# Changing a minibinder against a GAF domain-containing protein

The starting design is a helical minibinder of 94 residues, with no reliably predicted position on its target, a GAF domain-containing protein from a Bacteroidota bacterium. Every structure and effect here is computed, and none comes from measurement.

Target sequence: MSEFTGDLLESLDLQLLETDVKTMLDSEKNLEEVLNEILSWIEYRSRNNILSSILLYNNETTQLFVGAAPSLPERYSNAISGNKAGPAAGSCGTAAFNRKQVIVEDIATDPLWKDYKSYALVEGLHSCWSTPIFNTKGELLGTFALYYTEARKPTDHDLELIEEIVEVTASAIETREKDFKNMVKL

Starting binder: GLSPKDESLYRDVEQKMQFMEVYLANAFKQHGGGEEVAEEMEKFEKKSEEFMKEIREILEDEELSDEEKQERIEEKMEEKFEEVDKIYRKIRAL

This is the structural model for those sequences.
């Protein structure tokens, strides 16, 4: 823990994660199981105490449903699951709406969280970076979000690892299309 | 008690221990591990209070510099990560 001001996602060997996920997909584990493994692994292996979520997108209703959020408080996860994407709908809802990464360095002051910040701040969540997940056709599948207990912006290294995590996640979702449709209520 | 810096470090360690418990619980739920692994996980969780007492003792030691405190805590955390990895490997081997 000697680098508390550097990369948030330090010390992750994503090759290990990719191998583990491939093994699970080969063994017929369902999508929910795979998504929870991805996030539990990231949270455990990171030197910083991050919390994470993968939300899955219903392209007919524009709703985002929690696919996995192993360490987020259940009351927070319940409050956000099923909400619609929109132009100022927190980090995840806005990332889905814009089809672009949303970096909220400080939830307490960011206008995208004006209507939502009380849910996060009461749980000690102070920053949130959300990245859209696309399939190979460029269609939105969901969002991958990182939360932290202090205001924080990503480094270039954080962004590189986020991209790799999103790629692994997209592959898992595409491999389990039936599970995905059930989880987003299609 | 602890200085603001030391209290922050204590809370960081405490939260990482909780993540280790979540990580193992998720792995066990998904992959199983039988009665032997369940006993190891229970022992890991029960030792968490003793571990946090050891962390507090390091932080309260007035003869240690901030650098020495951090080095000792990192050493103990490395031992904990190895313990978690051993349990995880047993879960995945089954």
């Amino acid at each position: 823990m000697s680098e508390f001001t550097g990369d948030l996602l330090e010390s992750l060997d994503l090759q290990l994660l990719e191998t583990d996920v491939k093994t699970m997909l080969d063994s017929e584990k369902n999508l929910e199981e795979v998504l929870n493994e991805i996030l539990s692994w990231i949270e455990y292996r990171s030197r910083n105490n991050i919390l994470s979520s993968i939300l899955l997108y219903n392209n007919e209703t524009t709703q985002l449903f929690v696919g996995a959020a192993p360490s987020l408080p259940e009351r927070y996860s319940n409050a956000i699951s099923g909400n619609k994407a929109g132009p100022a709908a927190g980090s995840c809802g806005t990332a889905a709406f814009n089809r672009k990464q949303v970096i909220v360095e400080d939830i307490a002051t960011d206008p995208l969280w004006k209507d939502y910040k009380s849910y996060a701040l009461v749980e000690g969540l102070h920053s949130c970076w959300s990245t859209p997940i696309f399939n190979t056709k460029g269609e939105l599948l969901g969002t991958f979000a990182l939360y932290y207990t202090e205001a924080r912006k990503p480094t270039d290294h954080d962004l590189e690892l986020i991209e790799e995590i999103v790629e692994v996640t997209a592959s898992a979702i595409e491999t389990r299309e039936k599970d995905f449709k059930n989880m987003v209520k299609l | 008690g602890l200085s603001p810096k030391d209290e922050s470090l204590y809370r960081d360690v405490e939260q990482k221990m909780q993540f280790m418990e979540v990580y193992l619980a998720n792995a066990f739920k998904q992959h199983g591990g039988g009665e032997e692994v369940a006993e190891e996980m229970e022992k890991f969780e029960k030792k968490s209070e003793e571990f946090m007492k050891e962390i507090r003792e390091i932080l309260e030691d007035e003869e240690l510099s901030d650098e020495e405190k951090q080095e000792r805590i990192e050493e103990k955390m490395e031992e904990k990560f190895e313990e978690v990895d051993k349990i995880y490997r047993k879960i995945r081997a089954l």

Each round changes the binder baseline, the best design so far. Only improvements are carried forward.

## Round 1: F81V

F81, in helix 3, has no dependable contacts to describe. Is valine predicted to help or hurt binding?

Result: It hurts, by prediction. The binder's placement stays uncertain, so contacts cannot explain the drop.

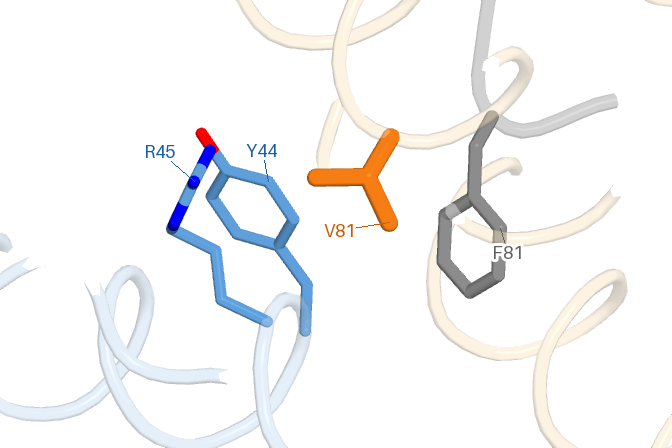
F81V near target Y44 and R45, with the old side chain gray, the new one orange and target residues blue. These views use one predicted model apiece and draw its polar contacts as dashes; some don't hold up in repeat predictions, and the text doesn't count them.

## Round 2: F19I

F19, in helix 1, likewise has no established partners. Is predicted binding gained or reduced with isoleucine?

Result: Gained, by a large predicted margin, and F19I becomes the baseline. The binder now docks convincingly, with I19 against target E43, Y44, N49 and L51. The smaller hydrophobic side chain probably fits where the ring could not.

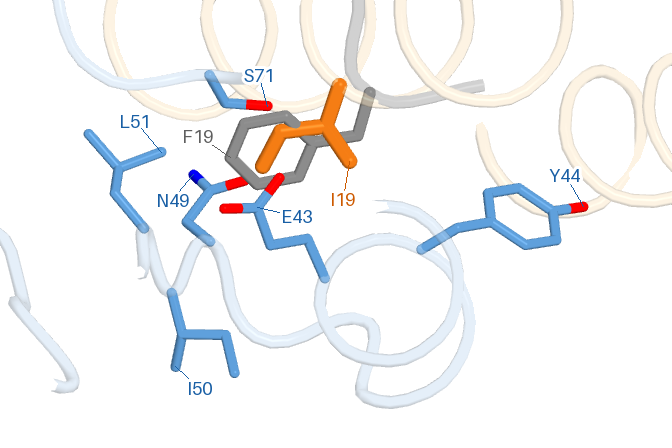
F19I with target E43, Y44, N49, I50, L51 and S71.

## Round 3: Q30E

Q30, in helix 1, lies against target E33 and hydrogen-bonds to its backbone, while its own backbone bonds to target K29. Is glutamate positive, negative or null for predicted affinity?

Result: Strongly negative, most likely. Reliable docking is lost. Glutamate lacks the amide's hydrogen-bond donor and may be repelled by E33.

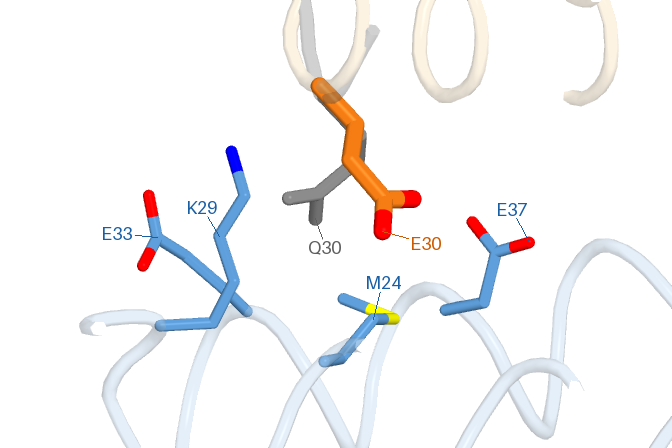
Q30E laid onto the earlier pose, with target M24, K29, E33 and E37.

## Round 4: V22Q

V22, in helix 1, rests against P70 in a target loop. Is glutamine a gain, a loss or neutral for modelled binding?

Result: A modelled loss. Q22 only grazes target P70 and S71. Binder K16 gains a hydrogen bond to the backbone of target S46, but binder N26 loses one to target S40. A polar amide seems a poorer partner for proline's nonpolar ring.

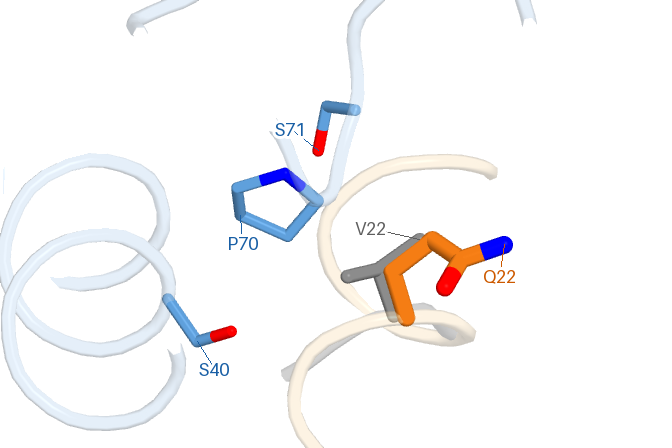
V22Q with target S40, P70 and S71.

## Round 5: Y88F

Y88, in helix 3, brushes target E37, W41 and R45. What verdict would you give phenylalanine?

Result: Very unfavourable; predicted binding falls sharply. F88 makes no lasting contact and the binder shifts, separating its Q15 from target N49 and its I19 from target Y44, and breaking its Y23 hydrogen bond to target R45. The hydroxyl may help position the binder, though its light contacts hardly explain so large an effect.

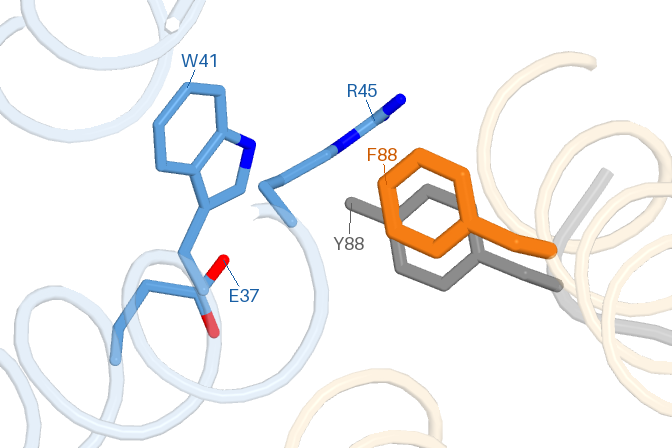
Y88F with target E37, W41 and R45.

## Round 6: F81V

In the current baseline, F81 lies against target Y44 and R47, and its backbone hydrogen-bonds to Y44. Does valine hurt or help here?

Result: It hurts predicted binding badly, and the docking becomes uncertain. Valine is probably too short to replace the ring's broad contact.

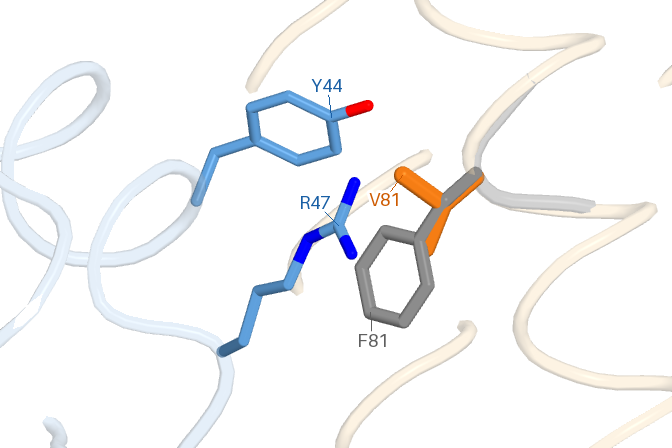
F81V laid onto the earlier pose, with target Y44 and R47.

## Round 7: Y23I

Y23, in helix 1, nestles against target W41 and Y44 and hydrogen-bonds to target R45. Is binding gained or reduced with isoleucine?

Result: Greatly reduced in the model, with no trustworthy placement left. Isoleucine is hydrophobic, but presumably cannot stand in for both an aromatic ring and a hydroxyl.

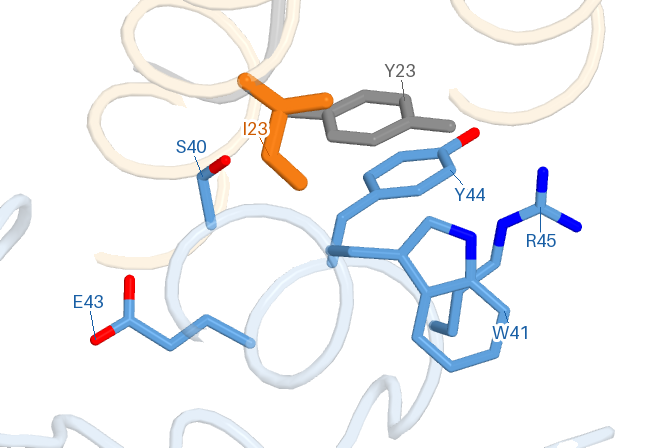
Y23I laid onto the earlier pose, with target S40, W41, E43, Y44 and R45.

## Round 8: D85M

D85, in helix 3, hydrogen-bonds to target Y44. Would you rate methionine positive, negative or null?

Result: Strongly negative for predicted affinity. The binder no longer settles in a clear position. Methionine is probably a poor substitute for a carboxylate that can accept a tyrosine's hydrogen bond.

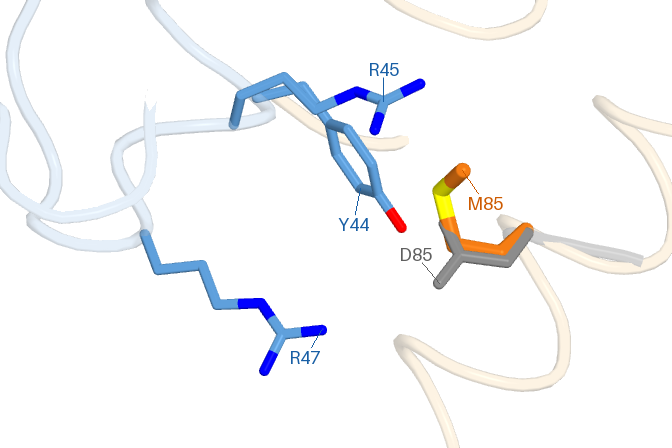
D85M laid onto the earlier pose, with target Y44, R45 and R47.

## Round 9: V22S

V22 supplies a nonpolar contact with target P70. Is the smaller serine a gain, a loss or neutral?

Result: A loss in predicted binding. S22 has no persistent partner. As with glutamine, binder K16 gains its bond to target S46 and binder N26 loses its bond to target S40. Both polar replacements fall short, suggesting that nonpolar contact matters here.

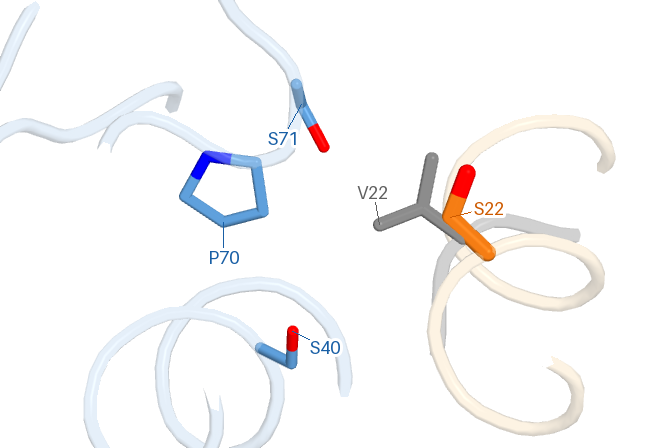
V22S with target S40, P70 and S71.

## Round 10: Y23A

Y23 contacts target W41, Y44 and R45. What is your verdict on trimming it to alanine?

Result: Unfavourable; computed binding goes down, though less than with isoleucine. A23 touches only Y44. Binder M20 loses its contact with Y44, binder F81 its backbone bond to Y44, and binder N26 its bond to target S40. New contacts from binder Q15, K16 and H31, to target N49, S46 and M24 respectively, may soften the loss of the ring.

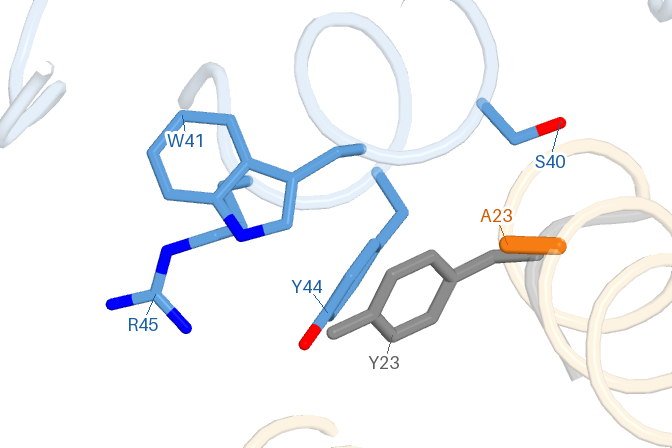
Y23A with target S40, W41, Y44 and R45.

## Round 11: Y23T

Y23 offers a ring to target W41 and Y44 and a hydrogen bond to target R45. Does threonine, which also has a hydroxyl, hurt or help?

Result: It hurts predicted binding severely. T23 reaches only Y44. Binder I19 and M20 leave Y44, and binder N26 loses its bond to target E37. Binder Y88 gains contacts with E37 and Y44, and binder K16 with target S46, without making up the difference. Threonine and isoleucine both branch near the backbone, which suits helices less well and may explain why they fare worse than alanine.

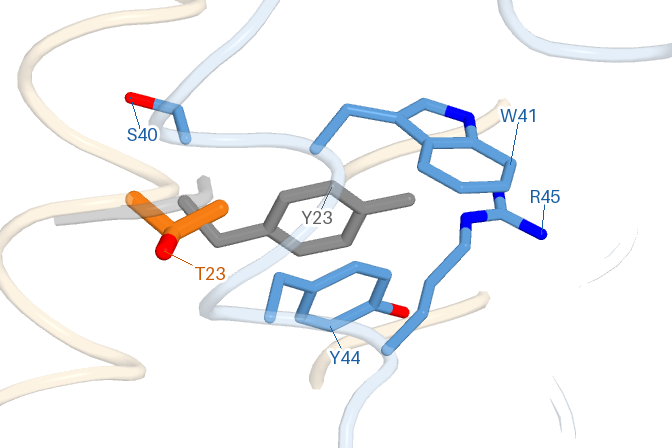
Y23T with target S40, W41, Y44 and R45.

## Round 12: D12V

D12, in helix 1, hydrogen-bonds through its backbone to target N49. Is binding gained or reduced with valine?

Result: Neither; predicted binding is about unchanged, so D12 stays. The bond survives, presumably because it needs no particular side chain. New hydrogen bonds from binder Q15 to N49 and binder K16 to target S46 may offset a lost salt bridge between binder E78 and target R47.

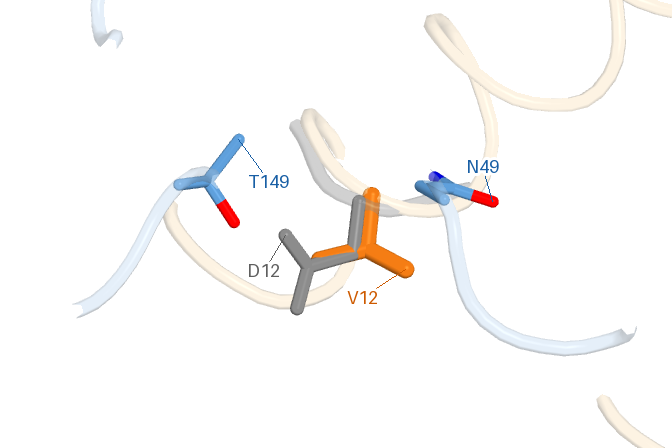
D12V with target N49 and T149.

## Round 13: D85H

D85 forms a hydrogen bond with target Y44. Is histidine, also polar, positive, negative or null for affinity?

Result: Strongly negative, the model suggests. H85 merely skims Y44. Taken with methionine, this implies a need for aspartate's short reach or its charge.

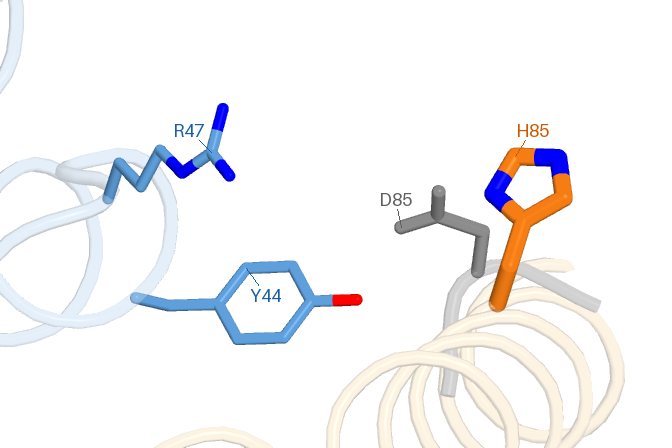
D85H with target Y44 and R47.

## Round 14: V84L

V84, in helix 3, sits against target Y44. Is leucine a gain, a loss or neutral?

Result: A large predicted loss, leaving the binder without a dependable placement. The extra carbon and different branching may crowd a snug space beside Y44.

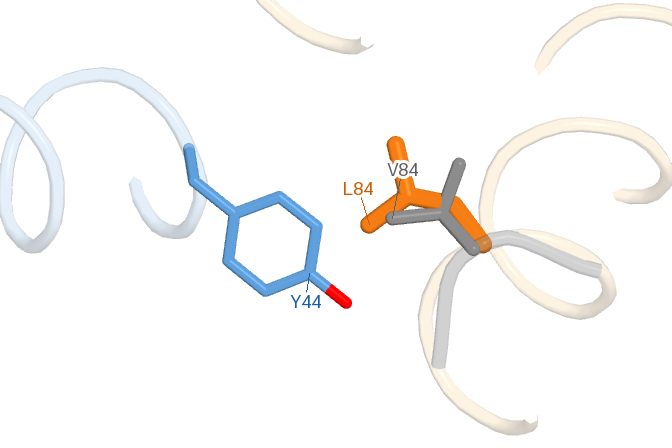
V84L laid onto the earlier pose, with target Y44.

## Round 15: Q18R

Q18, in helix 1, lightly touches target S71. What verdict would you give arginine?

Result: Favourable; predicted binding goes up, and Q18R joins the baseline. R18 holds no steady contact with the target, so contacts do not explain the gain. Longer-range attraction to this acidic target is one possibility.

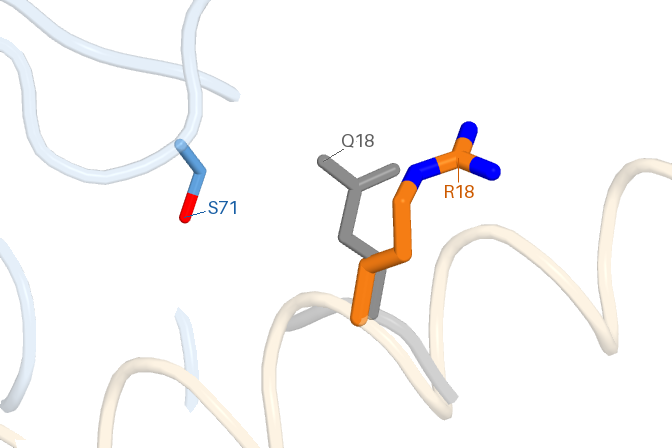
Q18R with target S71.

## The best design and what the target wants

The best design carries Q18R/F19I. It docks with confidence and is predicted to bind far better than the start.

Final binder: GLSPKDESLYRDVEQKMRIMEVYLANAFKQHGGGEEVAEEMEKFEKKSEEFMKEIREILEDEELSDEEKQERIEEKMEEKFEEVDKIYRKIRAL

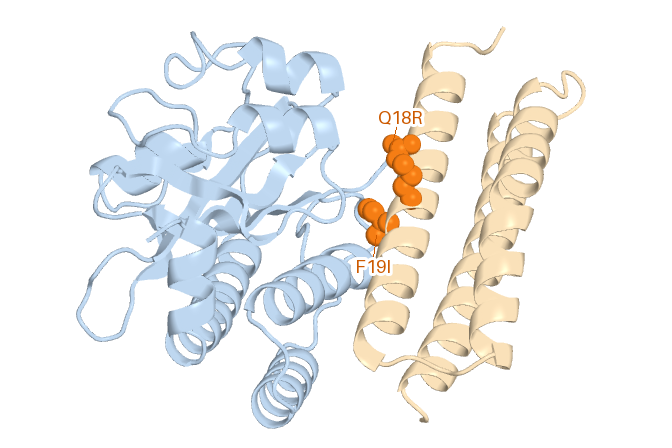
The final complex, with the target pale blue, the binder pale orange and side chains that differ from the start as orange spheres.

The predictions favour surrounding target Y44 with binder helices 1 and 3. That means isoleucine over phenylalanine at 19, tyrosine at 23, phenylalanine at 81, compact valine at 84 and aspartate at 85. Toward the edges, they favour nonpolar valine at 22, a neutral amide at 30, tyrosine at 88 and arginine at 18, while position 12 tolerates valine.

Binder Q15, K16, M20 and N26 add further contacts, as do salt bridges from binder E78 to target R47 and from binder R92 to target D20 and E37. None of these binder positions is varied here.

The predictions argue against removing the rings at 23 and 81 or the hydroxyl at 88, enlarging 84 or 85, making 22 polar, and placing a negative charge beside target E33.